Designing a minibinder against mouse glutathione S-transferase omega-2

An arginine stands out on one helix of mouse glutathione S-transferase omega-2, offering a charged tip and a long aliphatic stem beside a patch of proline, methionine, leucine and alanine. A helical minibinder of 69 residues is modelled against this site. Every structure and outcome here comes from computational prediction, and no binding has been measured.

Target sequence: MSGDLSRCLGKGSCPPGPVPEGVIRIYSMRFCPYSHRARLVLKAKGIRHEVININLKSKPDWYYTKHPFGQIPVLENSQCQLVYESVIACEYLDDVYPGRKLFPYDPYERARQKMLLELFCKVPPLSKECLIALRCGRDCTDLKVALRQELCNMEEILEYQNTTFFGGDCISMIDYLVWPWFERLDVYGLADCVNHTPMLRLWIASMKQDPAVCALHTDKSVFLGFLNLYFQNNPCAFDFGLCNPIIR

Starting binder sequence: SRRRYIRRAAKVARRWIAARADQPDNPNVQEGRRLVAEYERLRDGGDVDEDELYAAFMRMIDYLIDNAQ

Modelled complex:
């Protein structure tokens, strides 16, 4: 089964067959924010693809032939070429596949989006540390102050540009690359970190109307169920909310 | 500035309403429409307090975020 909602392949599973002609494969996991970057690009550009979800707690031995450290996302094409590192994978998809360009054609504007991505770089680790502290019942006051400062820095970019999106008047690659972490603020218990950043709040509302964002949206209760099992070290966490495949 | 950004919220609000035009009986859609109407009334009024307009903008946007479905 190859789809966004397919069960994860774990230890003991058989390796998948070759990637069909005319299709690109993504090795992913439904709740991984880095994989979500690539899933958004695939959806936004209408790229024909298949998804293989990997149980990150019980990785199959064959998966290390796709990534030396067993990380996701990884893209695989029908020529057995592999592309990993989420930003690299997104740029590859944008370069290879036709349709609306997500990175600007202008080299300076493309560099500006990459510079903004560097400004964003502390948000993923801070949000993860906050999540862990909150789930473990530890004080995260200083971590939330640091996270709020980074979000204020992002707010100032929108204020300076005076645009709805980080990419300008239309959604662009930078918006998709940062979106997975803003999408997760609420389920992480960090929604109050944007209480005083109204331009980010308008940006969030605008992003939630995007067709690719809507198509890949995971219901909050499903995401919370995943987090609950994940923090209990339950390897079934990665399949939470999926219907059992009933044979017969 | 903030005032210019608040004015741009109208496009987001109108798209949210248009996407739900066939749900007139949904209480969440009815509340969203009410909050949008309140924001637009204050934005278009000549004597509105800037703090009141900002509060209405925040209430509207927060609701649209929470009820994006």
């Amino acid at each position: 089964m190859s789809g966004d909602l397919s069960r994860c392949l774990g230890k003991g599973s058989c390796p998948p067959g070759p990637v069909p002609e005319g299709v690109i494969r993504i090795y992913s996991m439904r709740f991984c924010p880095y994989s979500h970057r690539a899933r958004l690009v695939l959806k936004a550009k209408g790229i024909r693809h298949e998804v293989i979800n990997i149980n990150l707690k019980s990785k199959p031995d064959w998966y290390y032939t796709k990534h030396p450290f067993g990380q996701i996302p990884v893209l695989e094409n029908s020529q057995c070429q592999l592309v990993y590192e989420s930003v690299i994978a997104c740029e590859y998809l944008d370069d290879v596949y036709p349709g609306r360009k997500l990175f600007p054609y202008d080299p300076y504007e493309r560099a500006r989006q990459k510079m903004l991505l560097e400004l964003f770089c502390k948000v993923p680790p801070l949000s993860k540390e906050c999540l862990i502290a909150l789930r473990c019942g530890r004080d995260c006051t200083d971590l939330k102050v640091a996270l709020r400062q980074e979000l204020c820095n992002m707010e100032e970019i929108l204020e300076y540009q005076n645009t709805t999106f980080f990419g300008g008047d239309c959604i662009s690659m930078i918006d998709y690359l940062v979106w997975p972490w803003f999408e997760r603020l609420d389920v992480y218990g960090l929604a109050d970190c944007v209480n005083h950043t109204p331009m980010l709040r308008l940006w969030i509302a605008s992003m939630k109307q995007d067709p690719a964002v809507c198509a890949l949206h995971t219901d909050k209760s499903v995401f919370l169920g995943f987090l609950n099992l994940y923090f209990q070290n339950n390897p079934c966490a990665f399949d939470f909310g999926l219907c059992n495949p009933i044979i017969r | 500035s903030r005032r210019r950004y608040i004015r741009r919220a109208a496009k987001v609000a109108r798209r949210w309403i248009a996407a739900r035009a066939d749900q007139p009986d949904n209480p969440n859609v009815q509340e969203g429409r009410r909050l949008v109407a309140e924001y637009e009334r204050l934005r278009d009024g000549g004597d509105v307090d800037e703090d009141e307009l900002y509060a209405a903008f925040m209430r509207m946007i927060d609701y649209l975020i929470d009820n994006a479905q």

All substitutions are in the binder, and every residue numbered above 69 belongs to the target. Each mutant is compared with its parent, the best design so far, and replaces it only by ranking better.

What does p.Val12His/p.Met58Thr/p.Asp62Glu/p.Ile65Phe do to the starting design? Val12, in the binder's first helix, rests on target Leu202, Ala205 and Ser206. In the third helix, Met58 touches Arg201, Asp62 forms a salt bridge with it, and Ile65 lies across Arg201, Ile204, Ala205 and Lys208. The mutant ranks far worse and cannot be placed reliably. Rings at positions 12 and 65 may be too bulky, though no substitution is tested alone.

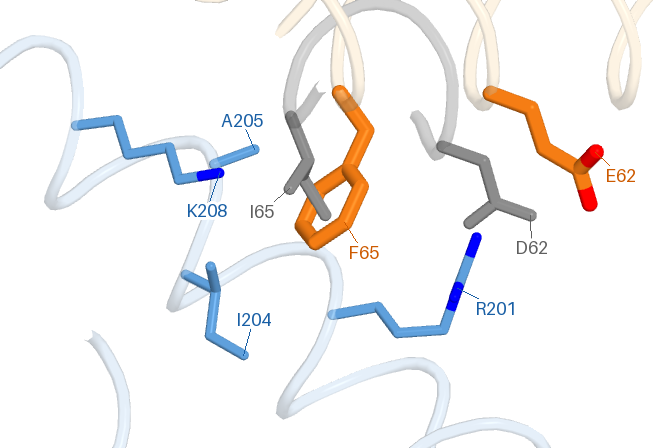
The substitutions p.Ile65Phe/p.Asp62Glu are shown with old side chains in gray, new ones in orange, and target Arg201, Ile204, Ala205 and Lys208 in blue. Dashes in these pictures mark polar contacts in a single prediction; the text counts only contacts that most of the models share.

How does p.Tyr5Ile/p.Ala9Ile/p.Phe57Tyr/p.Asp62Leu fare? Tyr5 covers target Pro198 and Met199, Ala9 and Phe57 graze Leu202, and Asp62 pairs with Arg201. The predicted loss is large, and the binding mode becomes uncertain. Giving up both a ring against proline and a charge pair is a plausible cause.

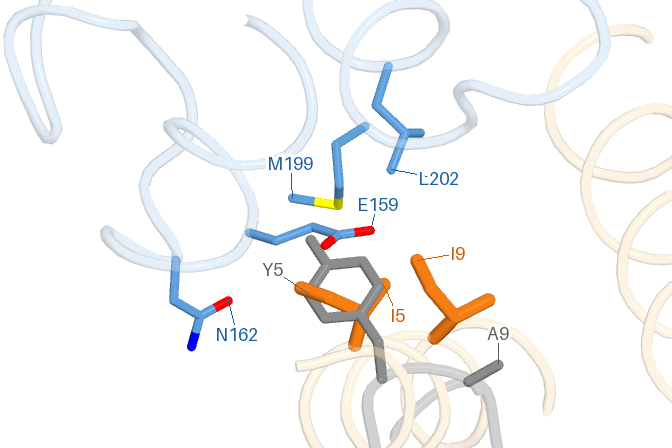
With the parent overlaid on the new pose, p.Tyr5Ile/p.Ala9Ile appears near target Glu159, Asn162, Met199 and Leu202.

What about p.Arg4Met/p.Arg7Pro/p.Ile17Leu/p.Arg43Lys? Arg4 brushes target Asn162, while the others make no lasting contact. This mutant ranks far worse, with no dependable placement. The old contacts explain little, but proline lacks a backbone amide hydrogen and may disrupt the first helix.

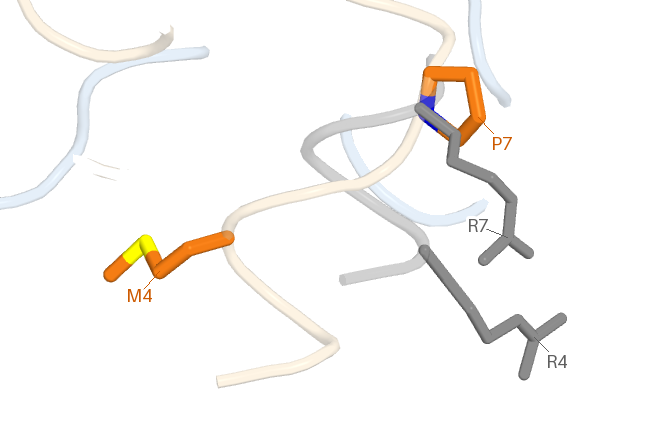
The sites of p.Arg4Met/p.Arg7Pro are shown with the parent overlaid on the new pose.

Does p.Asn26Asp/p.Gln30Lys/p.Asp44Asn/p.Asp66Tyr change anything? None of the old residues touches the target consistently. The result is a predicted gain, and the mutant becomes the parent. Tyr66 now lies against target Asp186. Elsewhere, Arg8 reaches Thr163 and Met199 and Tyr54 hydrogen-bonds to the Asn195 backbone, while Tyr5 and Val12 lose some packing. The new ring may extend the interface, but its share of the gain is unknown.

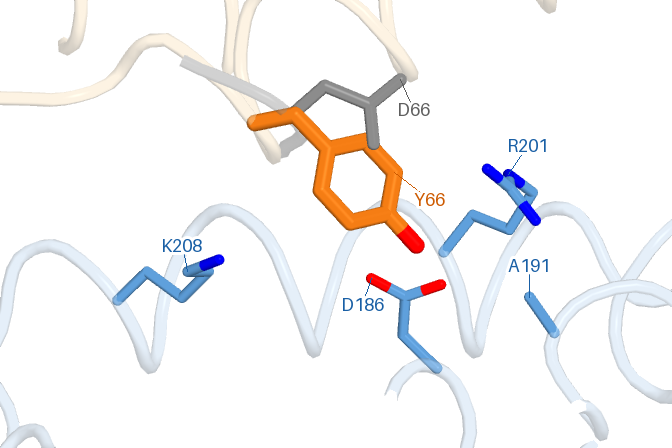
The substitution p.Asp66Tyr is shown beside target Asp186, Ala191, Arg201 and Lys208.

How does this parent take p.Tyr5Phe/p.Arg15Met/p.Met58His/p.Tyr66His? Tyr5 sits on target Pro198, Arg15 skims Thr164, Phe165 and Gln209, Met58 meets Asn195 and Arg201, and Tyr66 touches Asp186. The set is predicted to be severely damaging, and no trustworthy complex emerges. Phenylalanine keeps the ring at position 5, so the cause may be the missing hydroxyl or any of the other changes.

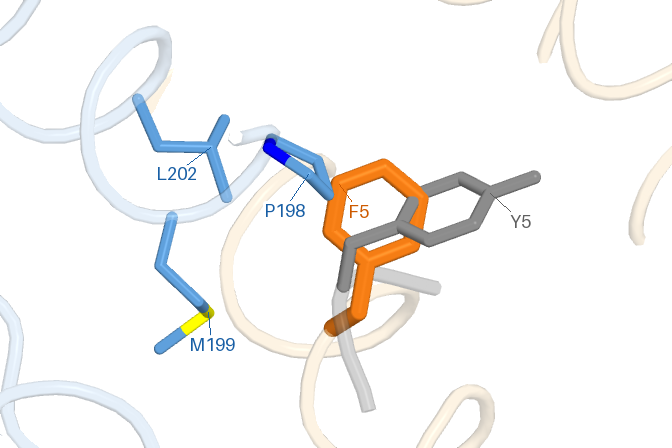
Target Pro198, Met199 and Leu202 are drawn around p.Tyr5Phe.

What follows from p.Arg2Lys/p.Val12Leu/p.Trp16Asn/p.Ile65Tyr? Arg2 and Trp16 lightly touch target Glu159 and Gln209 respectively, Val12 meets Leu202, and Ile65 fits against Arg201, Ile204 and Ala205. The mutant is far inferior by the score, and its position is unresolved. Larger side chains at 12 and 65 could again be holding the helices away from the target.

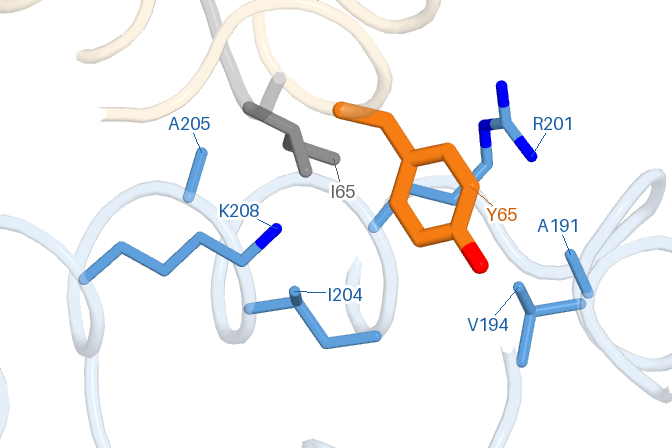
The substitution p.Ile65Tyr is shown among target Ala191, Val194, Arg201, Ile204, Ala205 and Lys208.

Where does p.Arg4Tyr/p.Arg8Met/p.Ala9Phe/p.Tyr66Glu rank? Arg4 and Arg8 hydrogen-bond to the target backbone at Glu159 and Asn162 respectively, Ala9 just reaches Leu202, and Tyr66 rests on Asp186. It ranks far worse, without a credible binding mode. Methionine cannot replace arginine as a hydrogen-bond donor, and a glutamate near Asp186 may add repulsion.

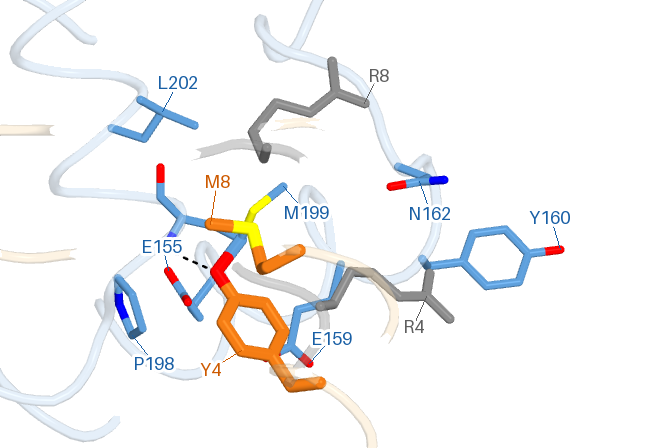
The pair p.Arg4Tyr/p.Arg8Met is shown with target residues including Glu159, Asn162, Met199 and Leu202.

What is the effect of p.Arg4His/p.Ala9Ser/p.Trp16Ser/p.Tyr54Met? Arg4 engages target Glu159, Ala9 and Trp16 graze Leu202 and Gln209, and Tyr54 contacts Asn195 and Pro198. A large predicted loss follows, leaving the interface undefined. Serine favors helices less than alanine or tryptophan does, so a weakened first helix is one possibility.

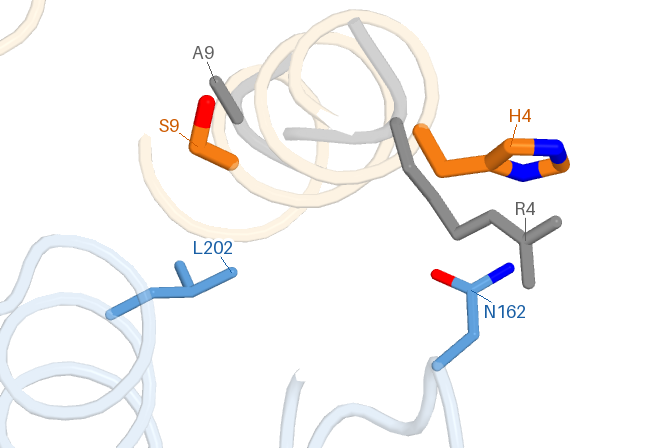
Target Asn162 and Leu202 accompany p.Arg4His/p.Ala9Ser, with the parent overlaid on the new pose.

And p.Arg2Tyr/p.Lys11Tyr/p.Tyr54Leu/p.Ile61Tyr? Arg2 and Lys11 sit at the fringe near target Glu159 and Thr164, Tyr54 meets Asn195 and Pro198, and Ile61 presses against Arg201 and Leu202. The combination is predicted to be very damaging and gives no reliable pose. Ile61 lies in the middle of the interface, where a long, polar-tipped ring probably fits poorly.

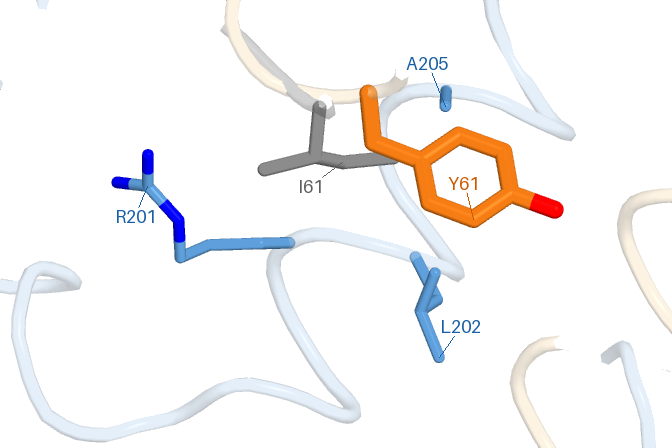
The substitution p.Ile61Tyr is shown with target Arg201, Leu202 and Ala205.

How does p.Arg2Asn/p.Arg8Glu/p.Tyr54Thr/p.Tyr66Met compare? Arg8 bonds to the backbone of target Asn162 and touches Thr163 and Met199, Arg2 skims Glu159, Tyr54 meets Asn195 and Pro198, and Tyr66 meets Asp186. It is far inferior by the score, with an uncertain placement. Glutamate cannot donate a hydrogen bond to a backbone carbonyl, which may cost the binder its hold on the target loop.

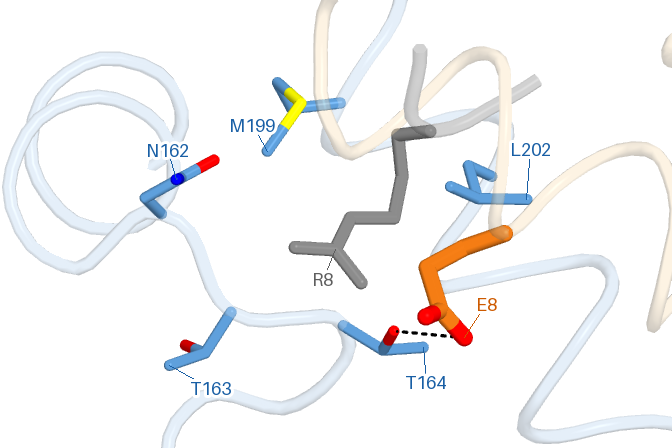
Target Asn162, Thr163, Thr164, Met199 and Leu202 are drawn around p.Arg8Glu.

What happens with p.Arg15Leu/p.Met58Asn/p.Asp62Gln/p.Ile65Trp? Arg15 is a marginal contact, whereas Met58, Asp62 and Ile65 all meet target Arg201. The mutant ranks far worse, and its modelled location cannot be trusted. Neutralizing the salt bridge while crowding position 65 is a likely explanation.

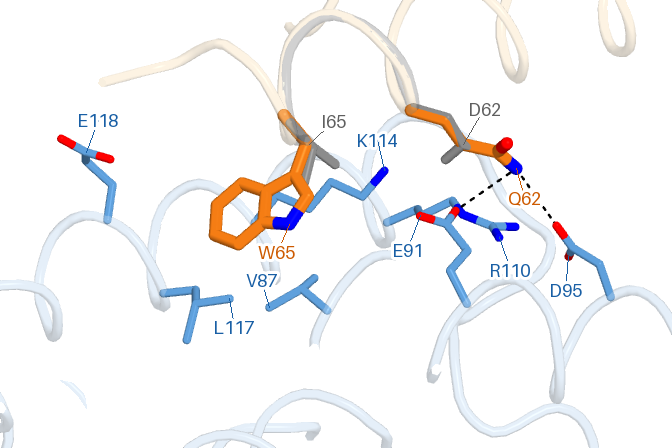
With the parent overlaid on the new pose, p.Ile65Trp/p.Asp62Gln appears near target residues including Glu91, Asp95, Arg110 and Lys114.

What comes of p.Ala10Val/p.Gln23Glu/p.Ala56Gly/p.Gln69Asn? None of these positions has a persistent target contact. The predicted gain is large, and this mutant becomes the parent. The new residues also stay clear of the target, but Tyr5 gains Leu202, Arg8 bonds to the Thr163 backbone, and the Val12 backbone bonds to Gln209. Tyr54 and Phe57 leave Pro198. The binder may have settled differently, although the contacts do not reveal why.

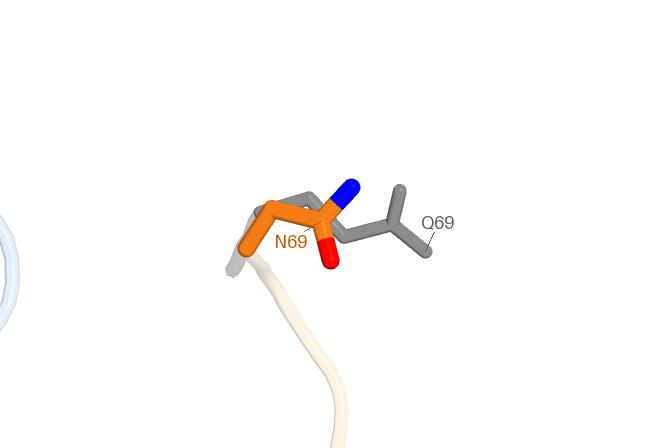
The substitution p.Gln69Asn is shown with no target residue close enough to draw.

Does p.Arg20His/p.Glu38Ser/p.Arg43Lys/p.Val48Ala make a difference? These residues likewise lack steady contact with the target. The mutant ranks worse. Arg4 picks up a salt bridge to target Glu159 and a hydrogen bond to Asn162, so the contacts do not account for the loss.

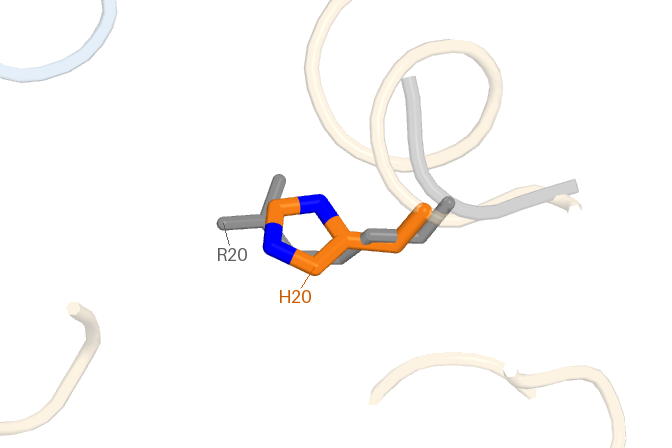
The substitution p.Arg20His is shown on the binder alone.

How about p.Tyr39Phe/p.Met58Ser/p.Asp62Thr/p.Tyr66Asp? In this parent Tyr39 and Met58 are off the interface, Asp62 pairs with target Arg201, and Tyr66 covers Asp186 and Ala191. The set is predicted to be tolerated, ranking about level, so the parent stays. Thr62 hydrogen-bonds to Arg201, Asp66 loses the ring's contacts, and the binder's ends reach Glu159, Lys208 and Cys214. A neutral polar partner for Arg201 may suffice, perhaps helped by those added contacts.

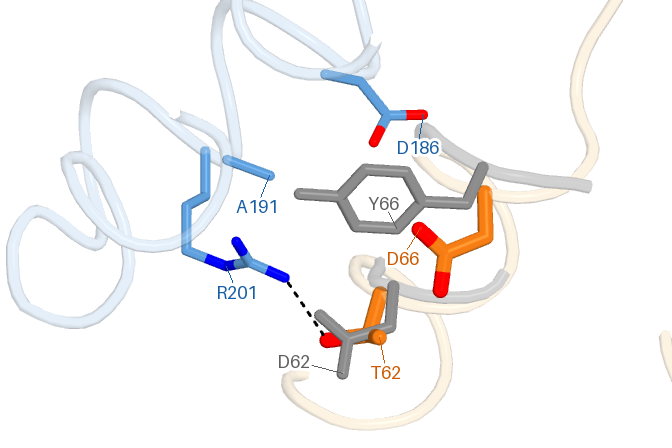
The pair p.Tyr66Asp/p.Asp62Thr is shown with target Asp186, Ala191 and Arg201.

What does p.Ile6Ala/p.Arg8Gln/p.Val10Ala/p.Tyr66Asp bring? Ile6 and Val10 have no regular target partner, Arg8 lies along Asn162 and Thr163, and Tyr66 touches Asp186 and Ala191. The ranking is essentially unchanged, and the parent is kept. Gln8 hydrogen-bonds to Asn162 and Thr164, Lys11 pairs with Asp169, and Asp66 makes no steady contact. Glutamine seems able to stand in as a donor to the loop, and Tyr66 again looks dispensable.

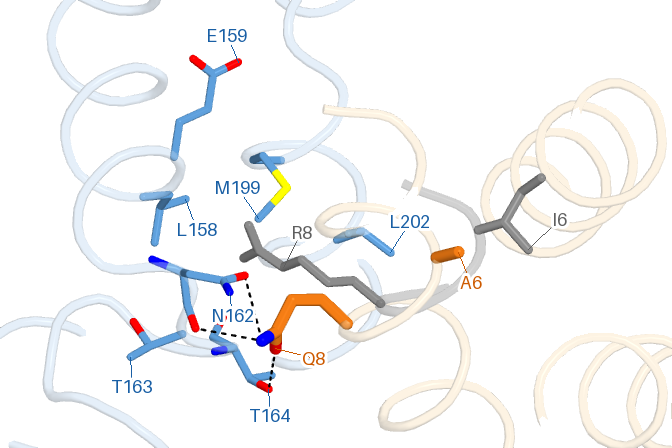
The pair p.Arg8Gln/p.Ile6Ala is shown with target residues including Asn162, Thr163, Thr164 and Met199.

Which way does p.Glu52Asp/p.Phe57Leu/p.Met60Phe/p.Asp62Glu go? Of the old residues only Asp62 holds the target, through Arg201. The mutant is superior by the score and becomes the parent. Glu62 keeps the salt bridge, the other new residues make no steady contact, and Ile61 loses Ala205. Longer reach or altered packing within the binder could be responsible. The result also suggests that Glu62 was not the main problem in the first mutant.

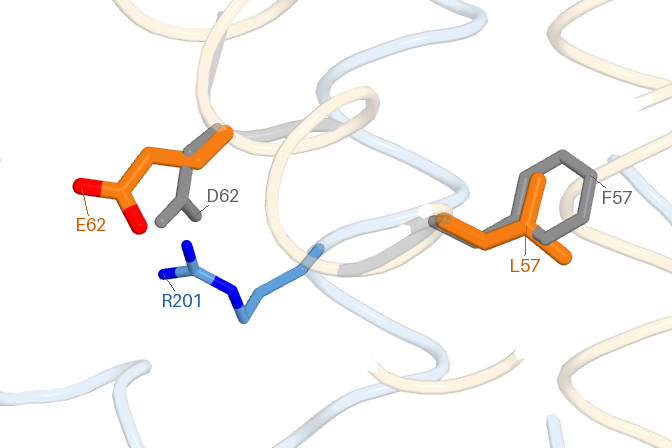
Target Arg201 is drawn with p.Asp62Glu/p.Phe57Leu.

How does the new parent respond to p.Ala13Ile/p.Trp16Tyr/p.Gly32Ala/p.Tyr54Leu? Only Trp16 is engaged, leaning on target Gln209 and bonding to it through the binder backbone. There is no clear predicted gain or loss, and the parent remains. Tyr16 keeps the backbone bond, Arg4 and Arg8 hydrogen-bond to Asn162, and Arg15 meets Phe165. These may offset the lost tryptophan packing.

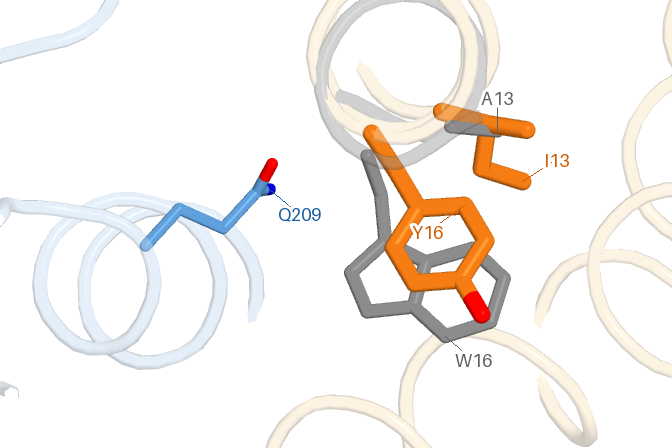
The pair p.Trp16Tyr/p.Ala13Ile is shown near target Gln209.

The best design therefore combines p.Asn26Asp/p.Gln30Lys/p.Asp44Asn/p.Asp66Tyr, p.Ala10Val/p.Gln23Glu/p.Ala56Gly/p.Gln69Asn and p.Glu52Asp/p.Phe57Leu/p.Met60Phe/p.Asp62Glu. It ranks far better than the start, and its interface is predicted with confidence.

Final binder sequence: SRRRYIRRAVKVARRWIAARADEPDDPNVKEGRRLVAEYERLRNGGDVDEDDLYAGLMRFIEYLIYNAN

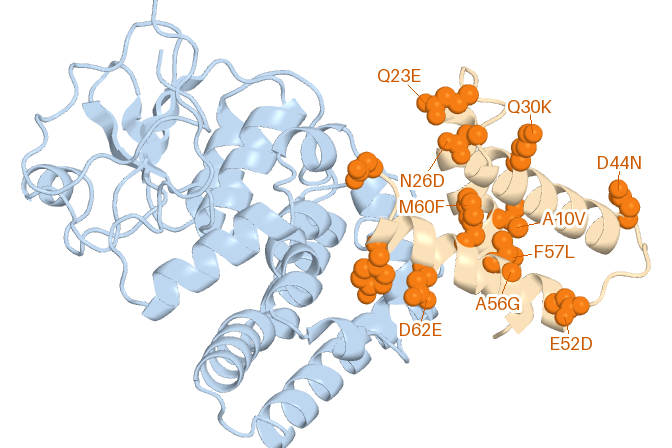
The final complex is shown with the target in pale blue, the binder in pale orange, and side chains that differ from the start as orange spheres.

The predictions favor a binder that lays compact aliphatic side chains on the target helix from Arg201 to Ala205. Val12, Ile61, Leu64 and Ile65 do this, while Tyr5 covers Pro198, Met199 and Leu202. Beside that core, position 62 should offer Arg201 an acid or at least a hydrogen-bond acceptor. Position 8 suits a donor for the loop from Asn162 to Thr164, either arginine or glutamine, and Arg4 complements Glu159. The edges appear more forgiving, accepting tyrosine at 16 and aspartate at 66.

The same predictions argue against enlarging positions 12, 61 and 65, placing an acid or a nonpolar residue at 8, or putting proline in the first helix. Residues away from the interface also deserve attention, since changing them moves the ranking in both directions. Because every mutant carries several substitutions, each of these preferences is an inference from combinations.